User: The target is an AbiTii domain-containing protein with this sequence: MSAKLATKPSRALLRQLESMLDEVQTPECRHWLEQELEGYSLCSPLPWYRIIACRQRGHFLDLKTGKYLTCHINSQTLSQRDLAQIQFIYAREPAAHYLLQRNSGIEPWPEQLLEDYQEQLIPGHLCLQAWHEPVSSLREQLMEGIEHFISEYPKHAALQPQHGFKALRHQHWHI

The starting design is a 72-residue minibinder: SREALYALAKAYRLAFRYVRTGDEELYRRIVRILRRLKPEELDEAQEIFESMAREKGVDLEEVRDLFREARA

Modelled complex:
């Protein structure tokens, strides 16, 4: 097998989510399943396992010597407003996107933020590029969170009759 | 010069976005920035781009093609 079967548990979990969507009777569980399979809108709150802390790193040029370095960035020197842009990954894509490792979570700093701090991060150095990356595995954190919710799901599925999507919309989603 | 260093830094960041997006407008902007550099500045810039490419496992020939176009 040329590819390692490391993604086999991820694919099994994704198939389980899909099959649960066909069987689910509670509107709350259906909403969660739909969001996990299709993604979370910008207005939707995220469950805890989709908010991941980041570390900051960058490529630096020493202005005196011309040497190129990769360095960790001490982000504690940034304002709280600026930190808010880079401190966390908010994972809004479908679960498959992260569970199948299609996204490392590594993202460059916003251009304006970098330009504001370009000479201030390390004295005597120019920051050429900066990025944030997750401190923990996105895949593992999402798997743990999704598995936790699934362990709660059977308690809800048995208690309510199945409703059509139109009927749920008519009753206003009071979750 | 400081102007050349900031141009280099801008080109460097545009290259990062280009690799991720495939946006050919970014590629053209990178070439335009690099074409304004003097030959010695281009040599220095190329060393930096190649150093990063080696660290990140990017194909060095892609970097060489970019600078070949900038020098053309």
């Amino acid at each position: 097998m040329s590819a390692k079967l490391a993604t086999k548990p991820s694919r099994a979990l994704l198939r389980q989510l899909e099959s649960m969507l066909d069987e689910v009777q509670t509107p709350e569980c259906r909403h969660w399943l739909e969001q996990e399979l299709e993604g979370y809108s910008l207005c939707s709150p995220l469950p805890w396992y989709r908010i991941i802390a980041c570390r900051q790193r960058g490529h630096f040029l020493d202005l005196k010597t011309g040497k190129y370095l990769t360095c960790h960035i001490n982000s504690q020197t940034l304002s709280q407003r600026d930190l808010a842009q880079i401190q966390f990954i908010y994972a809004r894509e479908p679960a498959a996107h992260y569970l199948l490792q299609r996204n490392s979570g590594i993202e460059p700093w916003p251009e304006q933020l970098l330009e504001d701090y370009q000479e201030q991060l390390i004295p005597g150095h120019l920051c050429l590029q900066a990025w944030h990356e997750p401190v923990s595995s996105l895949r593992e954190q999402l798997m743990e969170g999704i598995e936790h919710f699934i362990s709660e799901y059977p308690k809800h599925a048995a208690l309510q009759p199945q409703h059509g999507f139109k009927a749920l919309r008519h009753q206003h989603w009071h979750i | 010069s400081r102007e050349a260093l900031y141009a280099l830094a801008k080109a460097y960041r545009l290259a990062f976005r280009y690799v991720r997006t495939g946006d050919e407008e970014l590629y053209r902007r990178i070439v335009r920035i690099l074409r304004r550099l003097k030959p010695e500045e281009l040599d220095e810039a190329q060393e930096i781009f190649e150093s990063m490419a080696r660290e990140k496992g990017v194909d060095l020939e892609e970097v060489r093609d970019l600078f070949r176009e900038a020098r053309a």

How does it sit on the target?

Advisor: Every structure and outcome here is a prediction from modelled complexes, with nothing measured. The binder's first helix makes most of the contacts. Its Arg2, Lys10, Arg13 and Arg20 form salt bridges with target glutamates, while Tyr6, Ala9, Tyr12 and Phe16 lie against residues of the target's strands. From the third helix, Ile48 meets target Leu61 and Met52 meets target His59. This design is the first reference, and any design that outranks the reference replaces it.

User: Binder Lys10 forms salt bridges with target Glu111 and Glu115. What does Lys10 to Glu do?

Advisor: It brings a predicted loss, so Lys10 stays. No reliable bound arrangement emerges, but a negative charge facing two glutamates probably turns attraction into repulsion.

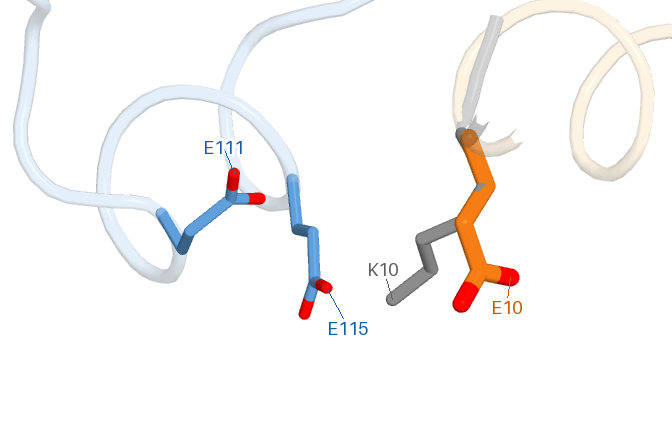
Lys10 to Glu beside target Glu111 and Glu115, with the old side chain gray, the new one orange and target residues blue. Throughout, dashed lines are the polar contacts of just the one model drawn; the description keeps to bonds found in a majority of the models.

User: Binder Arg13 pairs with the same glutamates and lies against target Leu114, Leu128 and Gln129. What about Arg13 to Val?

Advisor: That design is far inferior by the score, and its placement is uncertain. A short, neutral valine likely supplies neither arginine's charge pairing nor its reach across the target's helix and strand.

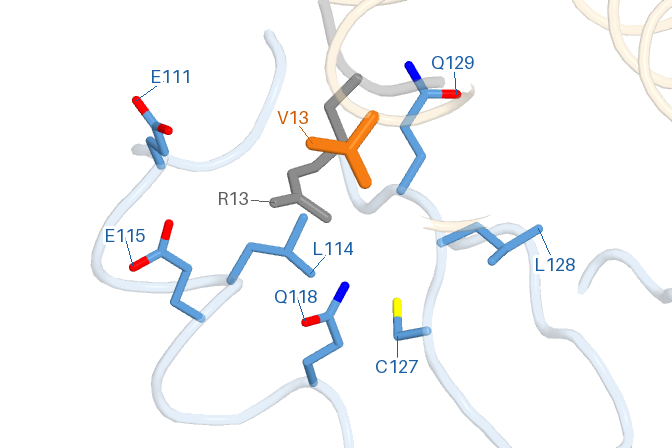
Arg13 to Val among target Glu111, Leu114, Glu115, Leu128 and Gln129.

User: And Arg2 to Phe, where the binder has a salt bridge to target Glu119?

Advisor: The result is a predicted loss, with no dependable model of the complex. The cause could be the missing charge or a poorly accommodated ring, and this design alone cannot separate them.

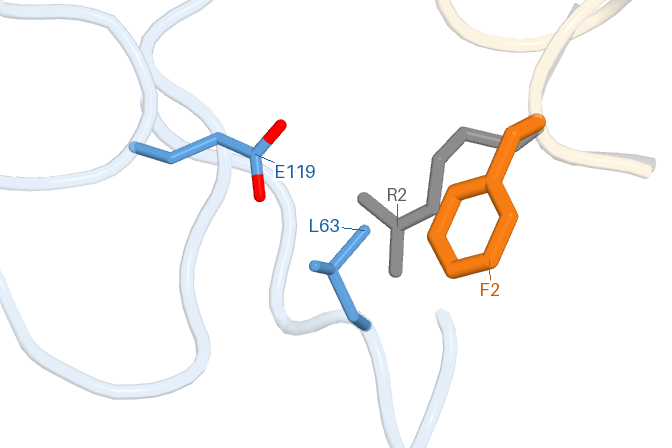
Arg2 to Phe, overlaid on the reference pose, near target Leu63 and Glu119.

User: Glu44, in the binder's third helix, has no steady contact with the target. How does Glu44 to Phe fare?

Advisor: It is superior by the score and becomes the reference. Phe44 rests on target Leu61 and Gly66, suggesting that the ring covers a nonpolar patch that suits glutamate poorly.

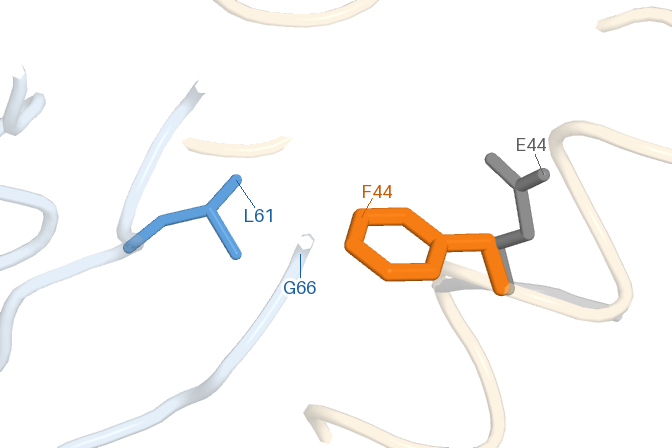
Glu44 to Phe with target Leu61 and Gly66.

User: What about Lys10 to Asn with Arg13 to Asn? Both binder residues now pair with target Glu111, and Arg13 also hydrogen-bonds to the backbone of target Leu128.

Advisor: The predicted loss is large, and the binder cannot be placed with confidence. Asparagine is polar but short and uncharged, so it probably cannot replace either salt bridge. Neither mutation is kept.

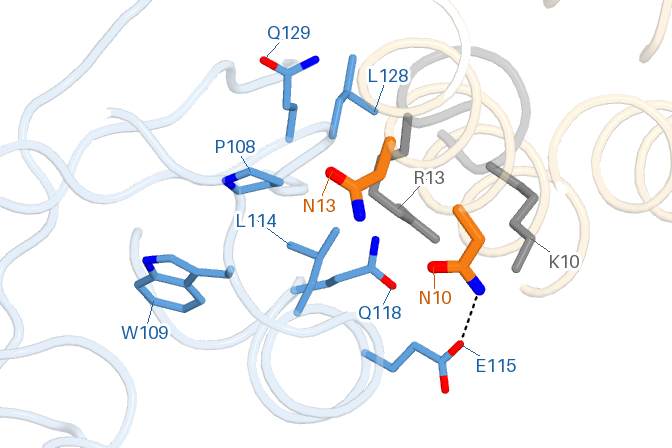
Arg13 to Asn and Lys10 to Asn near target Leu114, Glu115, Leu128 and Gln129.

User: Binder Tyr12 hydrogen-bonds to target His59 and Tyr68 and touches Leu128 and Gln129. What follows from Tyr12 to Arg?

Advisor: A large predicted loss follows, with no trustworthy pose to inspect. One inference is that a long, charged side chain fits badly among these rings and the leucine.

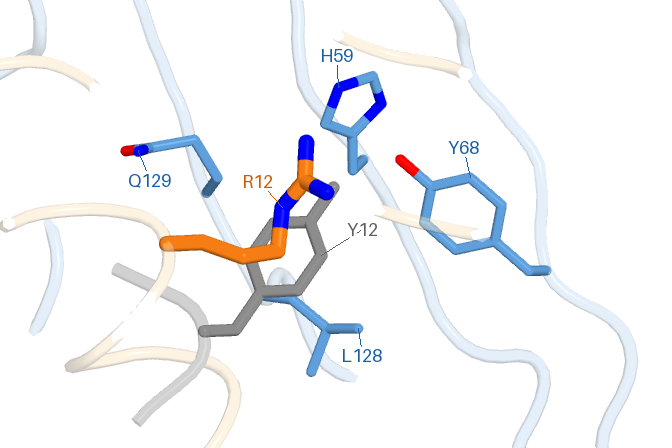
Tyr12 to Arg with target His59, Tyr68, Leu128 and Gln129.

User: Suppose the binder takes Tyr6 to Glu, Tyr12 to Asn and Arg20 to Tyr. Beyond Tyr12's contacts, Tyr6 touches target Glu119 and Leu126, and Arg20 pairs with target Glu107.

Advisor: By the score, this is far inferior to the reference. Its contacts are unresolved. Binder Glu6 might repel target Glu119, and removing two tyrosines may cost packing, but no single mutation can be blamed.

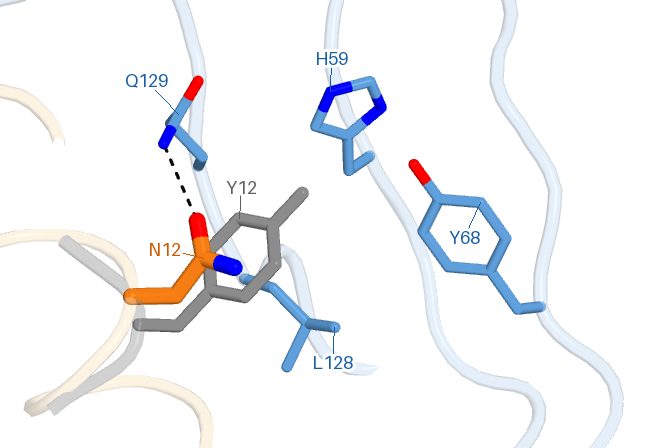
Tyr12 to Asn with target His59, Tyr68, Leu128 and Gln129.

User: How about Ala7 to Asn, Tyr12 to Phe and Met52 to Val? Binder Ala7 has no steady contact, Tyr12 has its hydrogen bonds, and Met52 grazes target Tyr68.

Advisor: Together they give a large predicted loss. Phe12 keeps only target Leu128, Val52 meets target Tyr68, and Asn7 stays out of contact. Binder Ile48 and Ser51 also lose target Tyr68, and Arg20 loses its salt bridge. The missing hydroxyl or asparagine's low helix propensity could contribute, though neither is isolated.

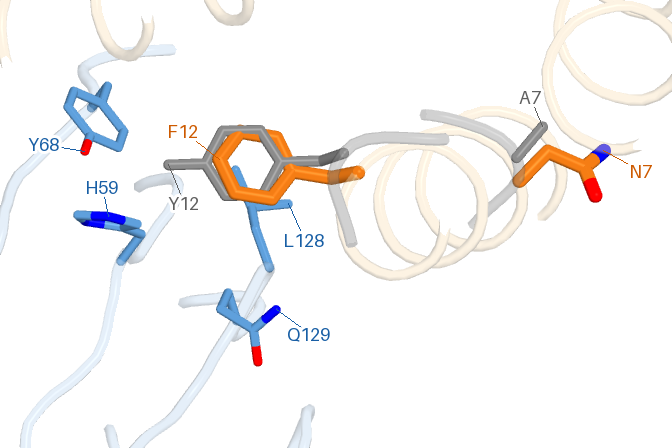
Tyr12 to Phe and Ala7 to Asn, with target His59, Tyr68 and Leu128.

User: What if binder Arg2, the partner of target Glu119, goes to Met?

Advisor: The prediction is essentially unchanged, and the reference keeps Arg2. Met2 only brushes Glu119, and binder Glu55 loses a hydrogen bond to target His59. The salt bridge thus looks dispensable, which points to ring shape or bulk as phenylalanine's problem here.

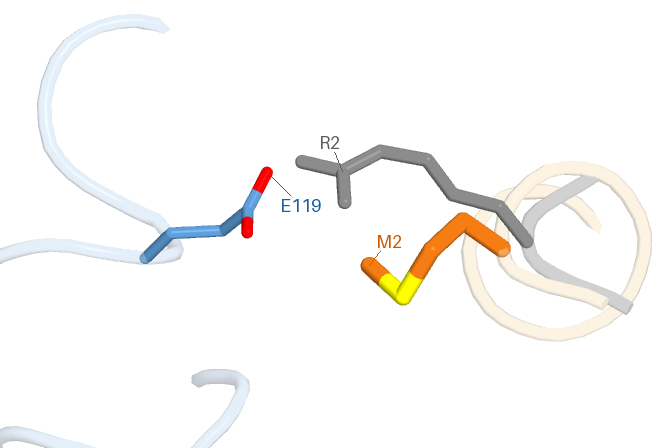
Arg2 to Met beside target Glu119.

User: What happens with Arg13 to Ile, Phe16 to Gln and Phe44 to Leu? Binder Arg13 spans target Glu111 and Leu128, Phe16 lies on target Gln129, and Phe44 covers target Leu61 and Gly66.

Advisor: The design is far inferior by the score, and where it sits is unclear. Losing arginine's charge and reach is a plausible cause, as with valine, though removing the rings may add to the damage.

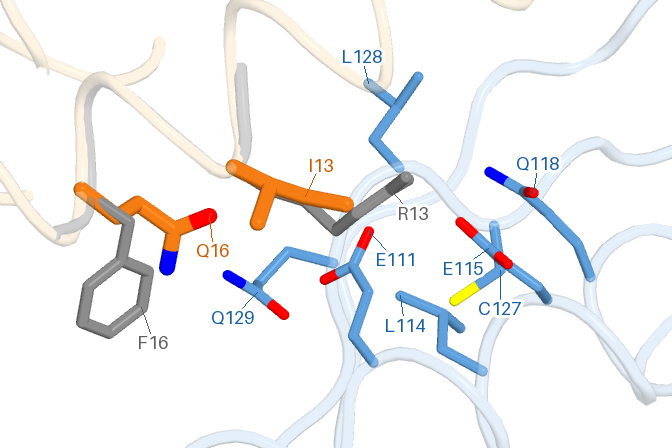
Arg13 to Ile and Phe16 to Gln, overlaid on the reference pose, near target Glu111, Leu114, Glu115, Leu128 and Gln129.

User: Binder Tyr12 and Ser51 both touch target Tyr68, and Tyr12 still bonds to target His59. What do Tyr12 to Val and Ser51 to Ala do?

Advisor: They yield a predicted gain, and both pass into the reference. Val12 touches target Leu128, and Ala51 keeps target Tyr68. Binder Met52 now packs against His59 and Tyr68, and binder Lys56 against His59, although Arg13 and Glu55 each give up a contact. Smaller nonpolar residues may let the third helix settle closer. The credit is shared, but Tyr12's hydrogen bonds are evidently not essential.

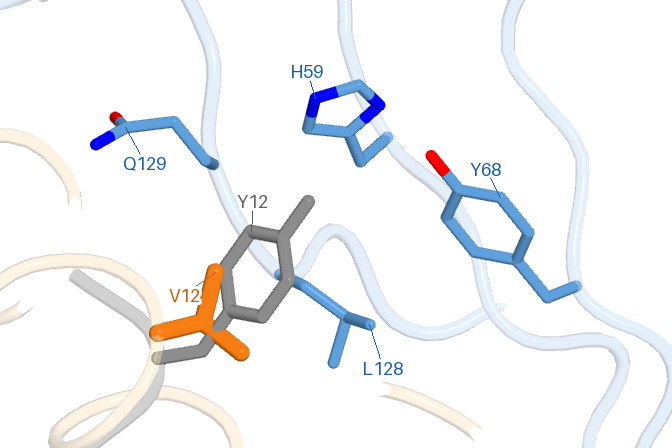
Tyr12 to Val with target His59, Tyr68, Leu128 and Gln129.

User: How do Arg20 to Gln, Met52 to Val and Lys56 to Trp fare? Binder Arg20 bonds to target Glu107 and the Ile106 backbone, Met52 touches target His59 and Tyr68, and Lys56 hydrogen-bonds to His59.

Advisor: The combination is superior by the score and becomes the reference. Trp56 keeps the hydrogen bond and reaches target Ile106 and Trp131, Val52 retains methionine's partners, and Gln20 merely skims target Pro108. Binder Arg13 bonds to the backbone of target Leu128, while Val12 loses touch with that residue. Tryptophan's broad ring may outweigh the lost salt bridge, but its effect is not isolated.

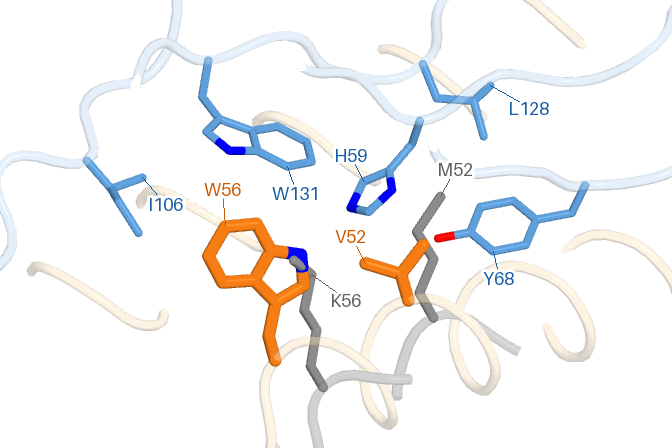
Lys56 to Trp and Met52 to Val with target His59, Tyr68, Ile106 and Trp131.

User: Binder Arg13 now pairs with target Glu111 and Glu115 as well as bonding to that backbone. What does Arg13 to Ile do alone?

Advisor: It causes a large predicted loss. Ile13 reaches only target Leu114. Binder Arg17 picks up target Glu111 and the Trp109 backbone, while binder Phe16, Phe44 and Glu55 lose some packing. Nonpolar contact alone apparently cannot replace arginine's salt bridges and hydrogen bond.

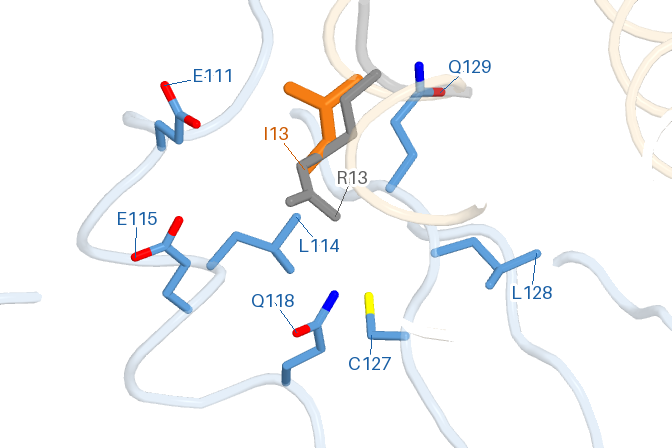
Arg13 to Ile among target Glu111, Leu114, Glu115, Leu128 and Gln129.

User: What about Phe44 to Lys, Ala51 to Leu and Glu55 to Trp? Binder Phe44 rests on target Leu61 and Gly66, Ala51 touches target Tyr68, and Glu55 hydrogen-bonds to target Tyr68 and Thr70.

Advisor: The design is about level with the reference, which stays. Lys44 bonds to the target's Gly66 backbone, Leu51 keeps Tyr68, and Trp55 lies against target His59, Thr70 and Trp131. Binder Arg13 shifts to target Gln118 and Cys127, and binder Arg17 takes over Glu111. The new contacts may roughly offset those lost.

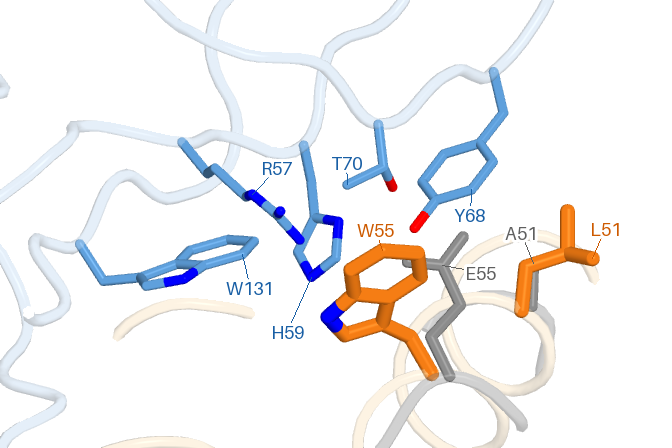
Glu55 to Trp and Ala51 to Leu with target His59, Tyr68, Thr70 and Trp131.

User: Binder Thr21 has no lasting target contact, and Val52 sits against target His59 and Tyr68. What comes of Thr21 to Ser with Val52 to Phe?

Advisor: A large predicted loss results. Ser21 makes no steady contact either, and Phe52, despite its size, hardly meets either target ring. Binder Arg13 loses its backbone bond, and Glu55 its bond to target Tyr68. A rigid ring may disturb the fit, though the serine could also matter.

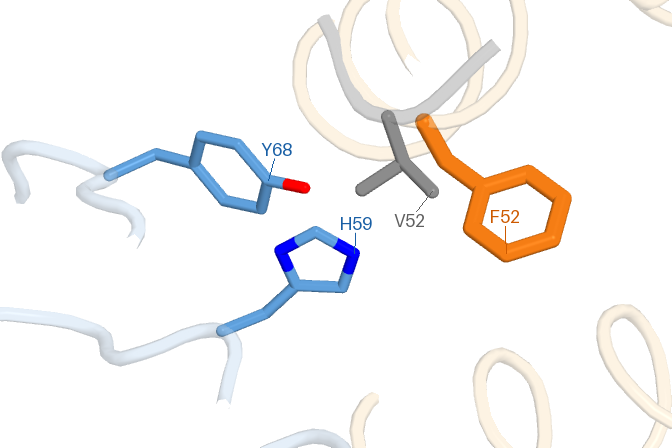
Val52 to Phe with target His59 and Tyr68.

User: And Ile33 to Glu with Trp56 to Lys? Ile33, in the binder's second helix, has no steady target contact, while Trp56 touches target His59, Ile106 and Trp131.

Advisor: This pair is far inferior by the score. Lys56 keeps only packing against His59, and Glu33 stays off the interface. Binder Lys10 loses its salt bridge and Arg13 its backbone bond. The missing ring probably matters, but a charge at position 33 might also unsettle the binder's fold.

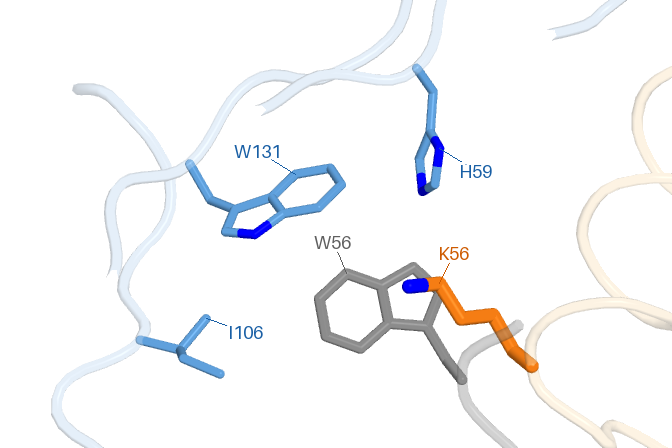
Trp56 to Lys with target His59, Ile106 and Trp131.

User: Which design is best overall?

Advisor: It carries Tyr12 to Val, Arg20 to Gln, Glu44 to Phe, Ser51 to Ala, Met52 to Val and Lys56 to Trp. It shows a large predicted gain over the start, with a confidently modelled interface. Its sequence is: SREALYALAKAVRLAFRYVQTGDEELYRRIVRILRRLKPEELDFAQEIFEAVAREWGVDLEEVRDLFREARA

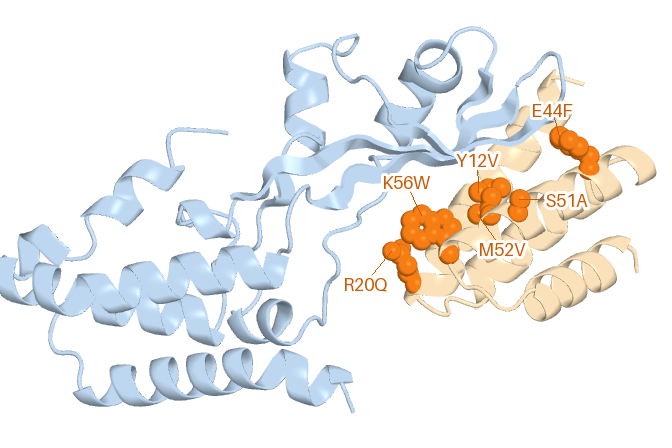
The whole final complex, with the target pale blue, the binder pale orange and side chains that differ from the start as orange spheres.

User: What does this target want from a binder?

Advisor: On the binder's first helix, the predictions favor positive charges facing target Glu111 and Glu115, above all Arg13, supported by Lys10. Binder Tyr6, Ala9 and Phe16 pack alongside, and position 2 accepts arginine or methionine. Position 12 does well as valine when paired with Ala51.

On the third helix, they favor Phe44 over target Leu61 and Gly66, compact Ala51 and Val52 beside Ile48 against target Tyr68, and Trp56 across target His59, Ile106 and Trp131, with binder Glu55 adding hydrogen bonds. Several of these are supported only in combination.

The predictions argue against a shorter, neutral residue at binder position 13, a negative charge at 10, arginine at 12 and phenylalanine at 2, and less certainly against a bulky ring at 52.